Engineer: The target is a LexA repressor DNA-binding domain-containing protein from Streptomyces.

Target sequence: MGRYREYLTERQEQILRHIRMAITGQGDAPTVAELAAAMGMQPSSLHYQLRELETKGAIVREPHRHRGIRLA

Starting antibody Fv, numbered sequentially along each chain: VH: EVQLVQSGAEVKKPGESLKISCKGSGYTFTKSTIGWVRQMPGKGLEWMGIIMILLGVTRYSPSFQGQVTISADKSITTAYLQWSSLKASDTAMYYCARKKYGSSRIYWGQGTLVTVSS VL: DIVMTQTPLSSPVTLGQPASISCRSSQSLHLEGEATYLSWLQQRPGQPPRLLIYDASNRFSGVPDRFSGSGAGTDFTLKISRVEAEDVGVYYCMQTLQLPVTFGGGTKVEIK

Here is the predicted structure of the unmutated complex.
Amino acid sequence: MGRYREYLTERQEQILRHIRMAITGQGDAPTVAELAAAMGMQPSSLHYQLRELETKGAIVREPHRHRGIRLA
Amino acid sequence: EVQLVQSGAEVKKPGESLKISCKGSGYTFTKSTIGWVRQMPGKGLEWMGIIMILLGVTRYSPSFQGQVTISADKSITTAYLQWSSLKASDTAMYYCARKKYGSSRIYWGQGTLVTVSS
Amino acid sequence: DIVMTQTPLSSPVTLGQPASISCRSSQSLHLEGEATYLSWLQQRPGQPPRLLIYDASNRFSGVPDRFSGSGAGTDFTLKISRVEAEDVGVYYCMQTLQLPVTFGGGTKVEIK
Repeated sequence: MGRYREYLTERQEQILRHIRMAITGQGDAPTVAELAAAMGMQPSSLHYQLRELETKGAIVREPHRHRGIRLA
Repeated sequence: EVQLVQSGAEVKKPGESLKISCKGSGYTFTKSTIGWVRQMPGKGLEWMGIIMILLGVTRYSPSFQGQVTISADKSITTAYLQWSSLKASDTAMYYCARKKYGSSRIYWGQGTLVTVSS
Repeated sequence: DIVMTQTPLSSPVTLGQPASISCRSSQSLHLEGEATYLSWLQQRPGQPPRLLIYDASNRFSGVPDRFSGSGAGTDFTLKISRVEAEDVGVYYCMQTLQLPVTFGGGTKVEIK
């Protein structure tokens, strides 16, 4: 967790915080639409940021599931 | 049994304030997104905004931004829609709708008829 | 805003015959790795909307199997295989991918 944070943008840290809140608060990951709504972002822009987070090792995505985001 | 019970019908005059409610039961309120939808007489559905309870985030349709306030009281599992100054054009049926954060399943309240006339 | 275009505006149907309602979105409602953000609602006369179909094709709890949803991307269809008297009402498609949430203009199903 801490090692990859040196490469995260401020926006990416905010996104990751929301993912953590959803998982800890309800035991399940948000959908991309819900996360985009919470962040005030277009879904396509968020989708790009999630790919960046995955590349940086901050999350893992299960491509066949609606709620497939997991923390690394 | 997810249930959303809305407050009763209202008859108001232009310029009056109003706060209508949507009380939920049968689900964890803090894990909810509560939306408000307007239906003008004889017309379709219009999304007004949502409150994401877990995150404490409120988002409005541009058409309703600054026209209404959406809020919630967690202690009584209730969401609110509120006007500071009603107009005759606010005459409509208002629905609340609830979705669990992470779900695509939506539950609807029974509606609150608001009539604004001189 | 995502524009939802629904056809027909009215669908008079003989009891026991099929009905088909089309919904087209101005942009794709599917994100790679996600379900499709399209729902169908039914509003019977004098009643609130109720959910029929979520994620384009999944029937909600308690919805009869004569209702089916299909489609992908920007083109979606709700079918009622054999219309019953209780199916009279207005049907809406709804997208929840992007705020603001938007609805189709509605299709009135009625018995002729």

Analyst: Every gain, loss or unchanged result described here, like every structure, is computed rather than measured.

Engineer: What happens with light G33A?

Analyst: Light Gly33, in CDR-L1, only grazes target Glu62, Pro63, Arg65 and His66. The variant is predicted to bind about as tightly as the start, which remains the baseline. Alanine rests against target Pro63, but light Ala35 loses target His66 and light Tyr37 loses target Thr31, so the changes may cancel.

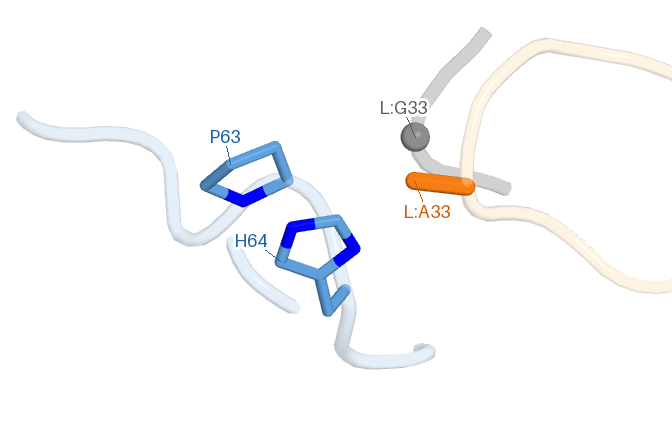
Light G33A near target Pro63 and His64, with the old side chain gray, the new one orange and target residues blue. Here and below, any dashes link polar atoms that lie close in one sampled model; the text goes by what most predictions agree on, which may be fewer bonds.

Engineer: And its neighbor, light E34V?

Analyst: Light Glu34 lies against target Val32. With valine, the antibody is predicted to bind far more weakly. No reliable pose emerges, so contacts cannot explain the loss. The loop may need a charged or polar residue here, or tolerate valine's branching poorly.

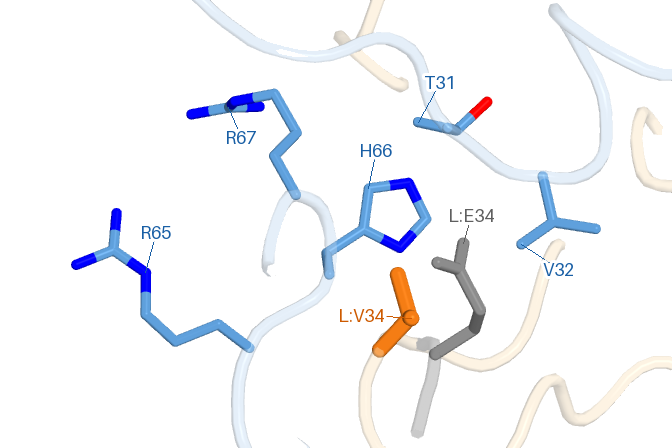
Light E34V overlaid on the baseline pose, with target Thr31, Val32 and Arg65 to Arg67.

Engineer: What about heavy K100H, in CDR-H3?

Analyst: Heavy Lys100 hardly reaches target Glu34. Predicted binding is essentially unchanged. Histidine only brushes target Asp28 and Glu34, while the light chain loses some contact with target His66. Neither side chain seems to contribute much here.

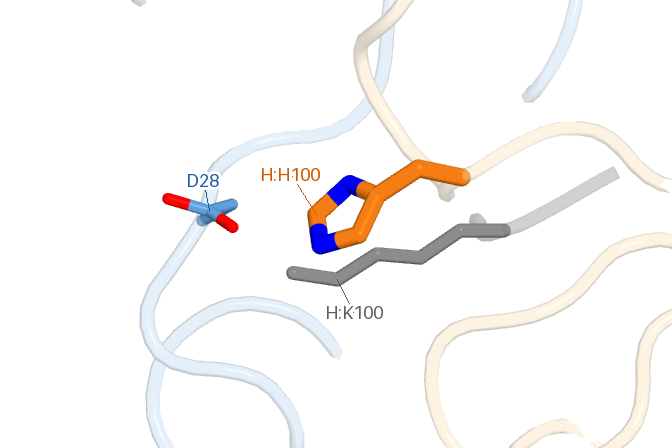
Heavy K100H beside target Asp28.

Engineer: How does heavy S104D fare?

Analyst: Heavy Ser104, in the same loop, has only marginal contact with target His66. The variant is predicted to bind much like the baseline. Aspartate puts a negative charge near target Glu34, and light-chain hydrogen bonds to target Ala33 and His66 disappear. The contacts do not explain why this is tolerated.

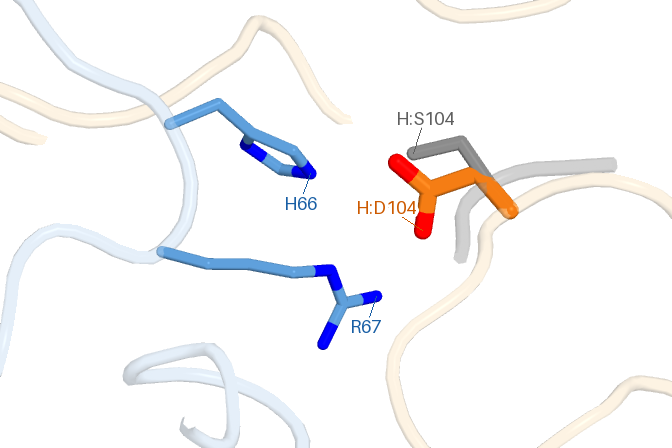
Heavy S104D with target His66 and Arg67.

Engineer: What does heavy T33I do?

Analyst: Heavy Thr33, in CDR-H1, has no lasting contact with the target. The variant is predicted to bind more tightly and becomes the baseline. Isoleucine reaches target Glu34, although light Ala35 and Tyr37 let go of target His66. The larger, nonpolar side chain probably covers the hydrocarbon part of the glutamate, which offers a packing surface despite its charged tip.

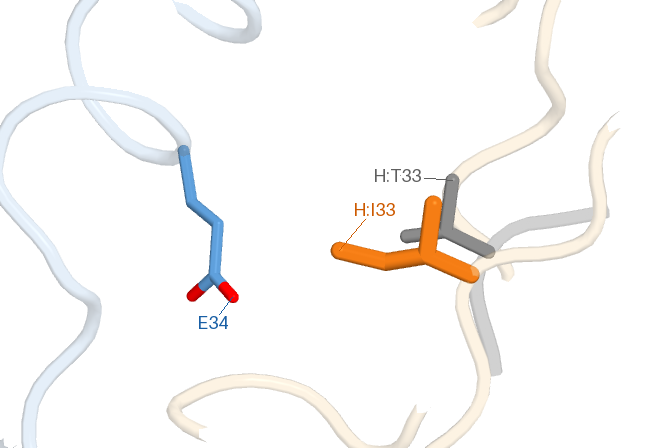
Heavy T33I beside target Glu34.

Engineer: On that baseline, what about heavy R59H?

Analyst: Heavy Arg59, in CDR-H2, hydrogen-bonds to the backbone of target Ala37 and Ala38. This variant is predicted to bind more weakly, so arginine stays. Histidine keeps only the bond to target Ala37, though heavy Leu55 gains contact with target Ala38. Arginine's reach and multiple donors likely suit the backbone carbonyls at this helix end better.

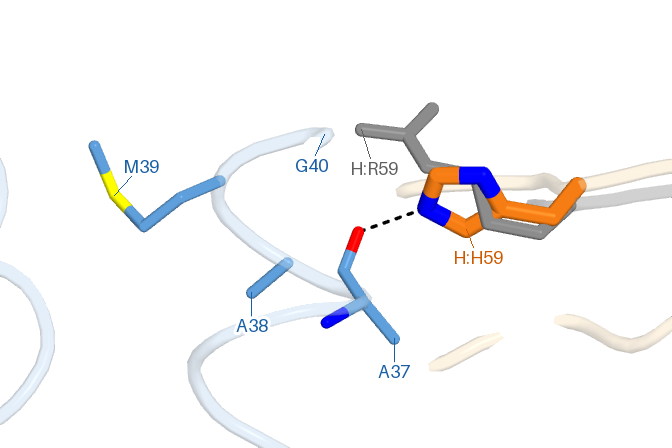
Heavy R59H alongside target Ala37 to Gly40.

Engineer: And heavy Y101M?

Analyst: Heavy Tyr101, in CDR-H3, sits against target Gln26 and Glu34, and its backbone hydrogen-bonds to that glutamine. The methionine variant is predicted to bind more tightly, and the replacement is carried forward. Methionine contacts target Gln26 and Pro30, with its backbone bonding to target Arg67. Heavy Leu54 gains target Gln26 and heavy Val57 gains target Ala38, while some contacts with target Met21, Ala33 and Ala37 go. A flexible nonpolar chain may fit this spot better than a rigid ring.

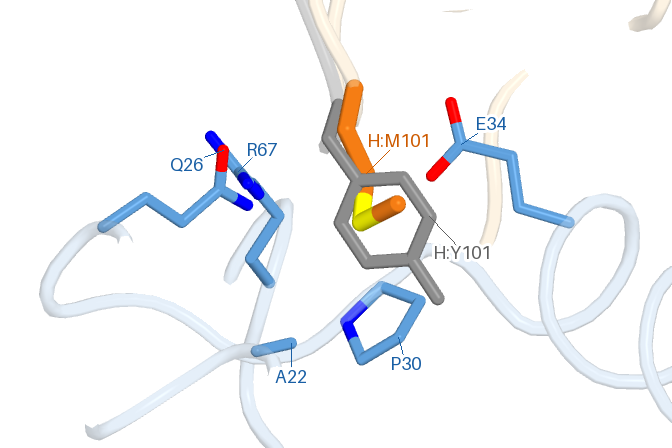
Heavy Y101M among target Ala22, Gln26, Pro30, Glu34 and Arg67.

Engineer: What comes of heavy V57Y?

Analyst: Heavy Val57, in CDR-H2, leans on target Ala38. With tyrosine, the design is predicted to bind more weakly. The ring keeps that contact and adds packing and a hydrogen bond to target His18. Among other shifts, heavy Leu55 trades target His18 for Met21, and light Leu31 loses target Pro43. The extra bulk may disturb its neighbors more than the new contacts repay.

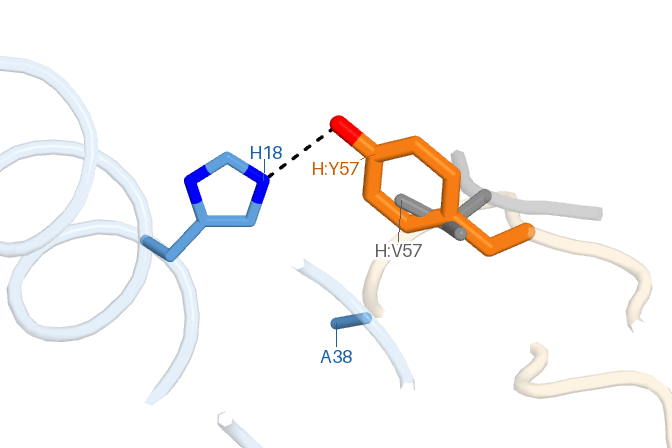
Heavy V57Y with target His18 and Ala38.

Engineer: How about heavy G102R?

Analyst: Heavy Gly102, in CDR-H3, hydrogen-bonds through its backbone to target Glu34 and His66. The variant is predicted to bind more tightly and is the new baseline. Arginine keeps the backbone bond to target Glu34, lies along target Asp28 and Thr31, and bonds to the backbone of target Ala29 and His66. Light Leu31 also picks up target Ala33. The long side chain probably helps by bridging two stretches of the target, and nearby acidic residues may suit its charge.

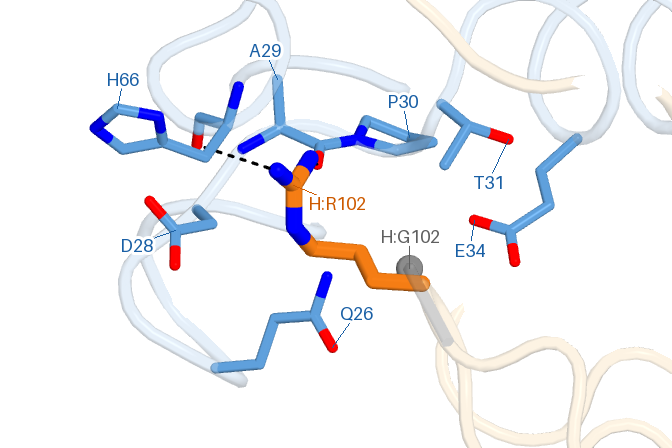
Heavy G102R among target Asp28, Ala29, Thr31, Glu34 and His66.

Engineer: What does light Y37R give?

Analyst: Light Tyr37, in CDR-L1, now rests on target Ala33. This variant is predicted to bind far more weakly, so tyrosine stays. Its pose is too uncertain to assign contacts. One possibility is that a long, positively charged side chain is hard to accommodate so close to the target helix.

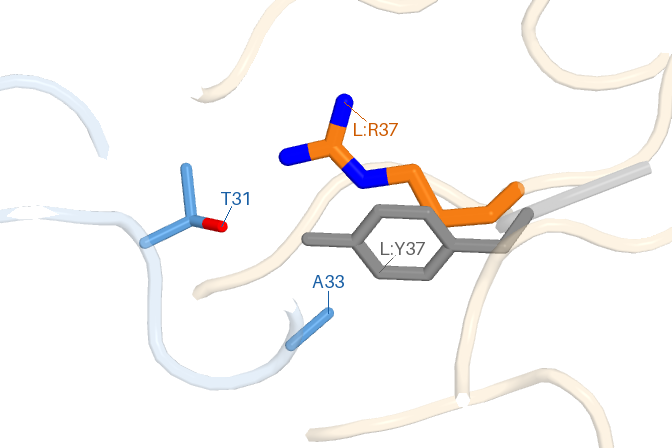
Light Y37R overlaid on the baseline pose, with target Thr31 and Ala33.

Engineer: And light A35D, in the same loop?

Analyst: Light Ala35 has no persistent target contact in this baseline. Predicted binding stays about level. Aspartate forms a salt bridge with target Arg67, but light Leu31 loses target Ala33 and light Glu34 loses target Thr31. Those losses, or the cost of stripping water from the charges, may offset the bridge.

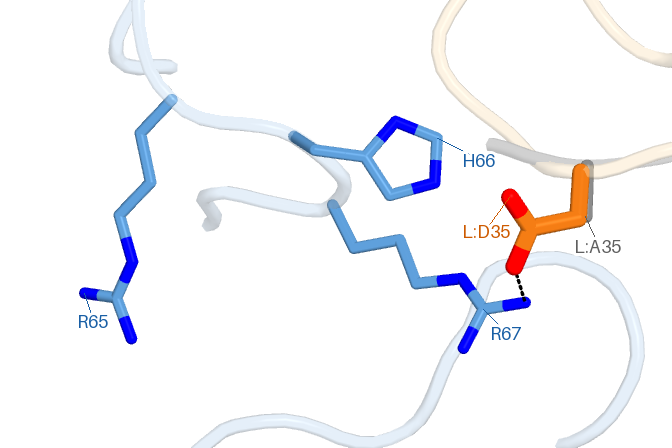
Light A35D near target Arg65, His66 and Arg67.

Engineer: What about light E34D?

Analyst: Light Glu34 now contacts target Thr31 and Val32 and hydrogen-bonds to the latter's backbone. The variant is predicted to bind about equally well, and the baseline stands. Aspartate instead forms a salt bridge with target Arg67, whose backbone gains a bond from heavy Arg102, while light Leu31 loses target Ala33. Given valine's result on the starting design, charge or polarity may matter more here than length.

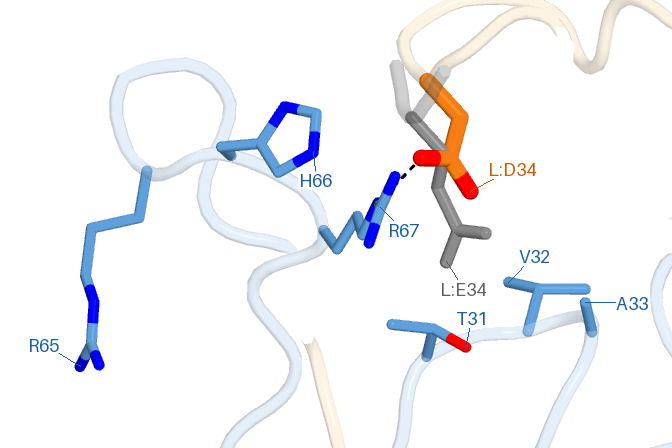
Light E34D with target Thr31 to Ala33 and Arg65 to Arg67.

Engineer: How does light A35W compare?

Analyst: Light Ala35, again, has no regular partner on the target. Tryptophan leaves predicted binding much the same. Its ring meets target His66, apparently to little benefit. Since small, acidic and aromatic residues fare alike, this looks like a permissive edge of the interface.

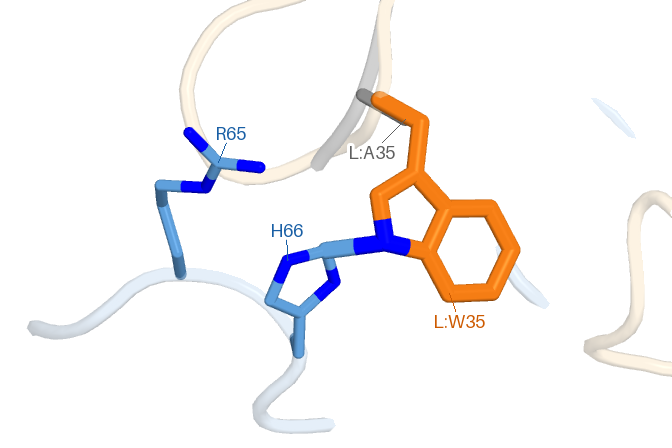
Light A35W beside target Arg65 and His66.

Engineer: What happens with heavy L55T?

Analyst: Heavy Leu55, in CDR-H2, lies against target His18. The threonine variant is predicted to bind more weakly. Threonine touches target His18 and Met21, but heavy Met52 exchanges target Glu34 for Ala37, and heavy Leu54 loses target Gln26. A smaller, more polar side chain probably covers this helix face less well.

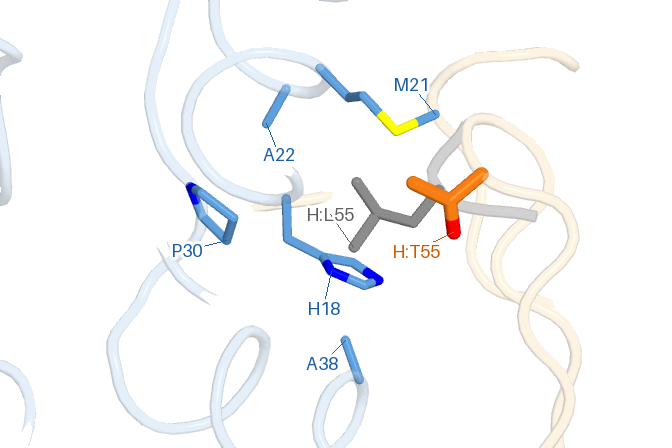
Heavy L55T among target His18, Met21, Ala22, Pro30 and Ala38.

Engineer: And heavy V57G?

Analyst: Heavy Val57 still contacts target Ala38. With glycine, the antibody is predicted to bind far more weakly. The position loses its hold on the target, the pose moves, and light-chain contacts with target Thr31 and Ala33 drop away. Together with the tyrosine result, this suggests that a medium-sized side chain seats the loop, while glycine leaves a gap and adds flexibility.

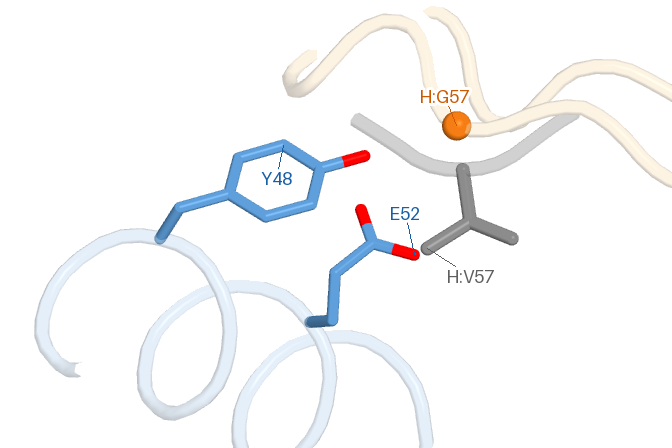
Heavy V57G, with the baseline binder overlaid on the variant's pose and target Tyr48 and Glu52 drawn.

Engineer: What does light Y37G do?

Analyst: Light Tyr37 has target Ala33 as its partner. The variant is predicted to bind about as tightly as the baseline. Glycine makes no stable contact, light Leu31 loses target Ala33 and light Leu97 loses target Pro43, but light Glu34 gains a bond to the backbone of target Ala33. The ring seems dispensable, so arginine's penalty likely comes from what it introduces.

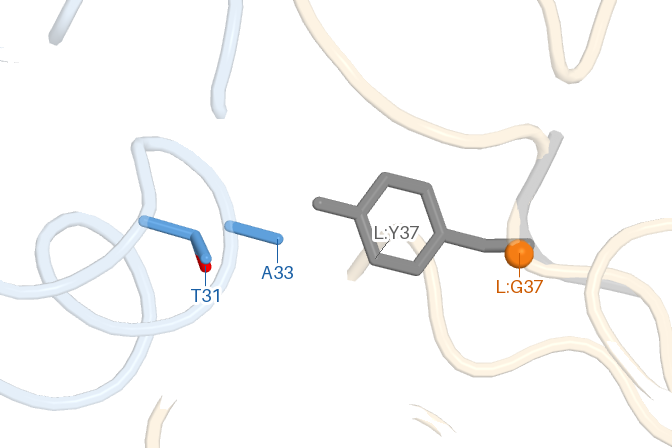
Light Y37G near target Thr31 and Ala33.

Engineer: How about heavy K99R?

Analyst: Heavy Lys99, in CDR-H3, forms a salt bridge with target Glu34. There is no appreciable change in predicted binding, so lysine stays. Arginine preserves the bridge, and both it and heavy Met101 press against that glutamate. Either positive side chain appears to serve.

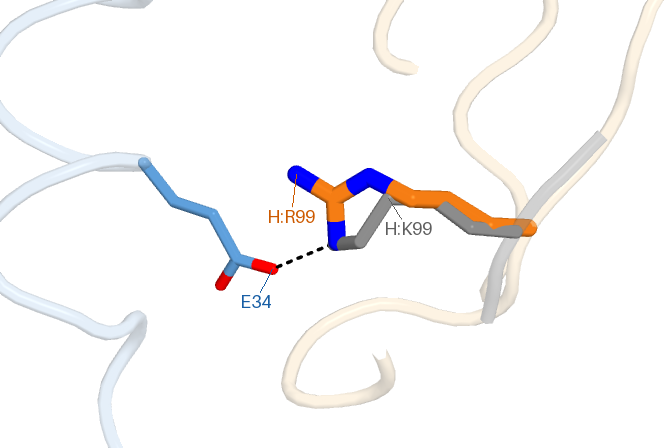
Heavy K99R beside target Glu34.

Engineer: And heavy L55W?

Analyst: Heavy Leu55 touches just target His18. The variant is predicted to bind about the same, and leucine is kept. Tryptophan bonds to the backbone of target His18 and spreads over that residue and target Met21, Pro30, Glu34, Leu35 and Ala38. Among neighboring shifts, heavy Met52 loses target Glu34 and light Leu31 loses target Ala33. Leucine may already supply enough nonpolar bulk, with further coverage offset by rearrangement.

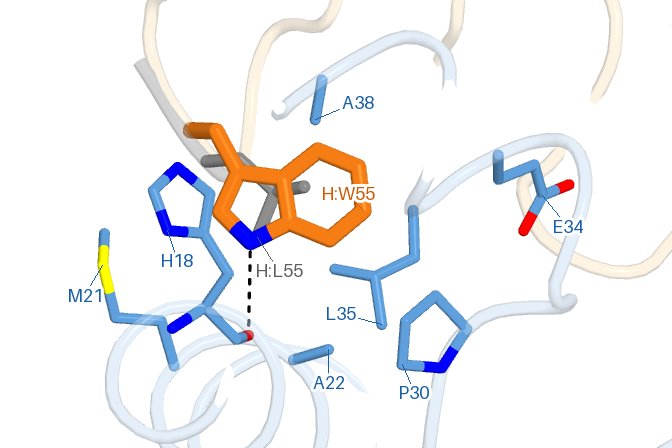
Heavy L55W among target His18, Met21, Pro30, Glu34, Leu35 and Ala38.

Engineer: Which design is best overall?

Analyst: The one carrying heavy T33I, Y101M and G102R, with the light chain unchanged. It is predicted to bind far more tightly than the start, and its modelled interface is well defined.

Final sequences: VH: EVQLVQSGAEVKKPGESLKISCKGSGYTFTKSIIGWVRQMPGKGLEWMGIIMILLGVTRYSPSFQGQVTISADKSITTAYLQWSSLKASDTAMYYCARKKMRSSRIYWGQGTLVTVSS VL: DIVMTQTPLSSPVTLGQPASISCRSSQSLHLEGEATYLSWLQQRPGQPPRLLIYDASNRFSGVPDRFSGSGAGTDFTLKISRVEAEDVGVYYCMQTLQLPVTFGGGTKVEIK

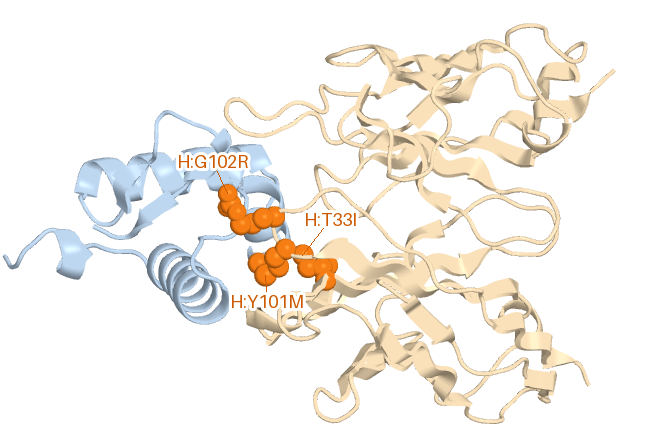
The final complex, with the target pale blue, the binder pale orange and the side chains from heavy T33I, Y101M and G102R as orange spheres.

Engineer: So what does this target want from a binder?

Analyst: The predictions favor a heavy chain that surrounds target Glu34, with lysine or arginine at heavy 99 for the salt bridge and heavy Ile33 and Met52 packed alongside. They favor flexible, nonpolar methionine at heavy 101 against target Gln26 and Pro30. Arginine suits the places where target backbone is within reach: heavy 102 for target Ala29 and His66, and heavy 59 for target Ala37 and Ala38. Heavy 55 does best with a sizable hydrophobic residue against target His18, and heavy 57 with compact valine against target Ala38.

Light Leu31, Leu97, Gln98 and Leu99 cover target Val32, Ala33, Ala37 and Pro43, though no variant tests them. Light 34 accepts either acidic residue, and light 35 is permissive. The predictions argue against valine at light 34, arginine at light 37, threonine at heavy 55, glycine or tyrosine at heavy 57, and histidine at heavy 59.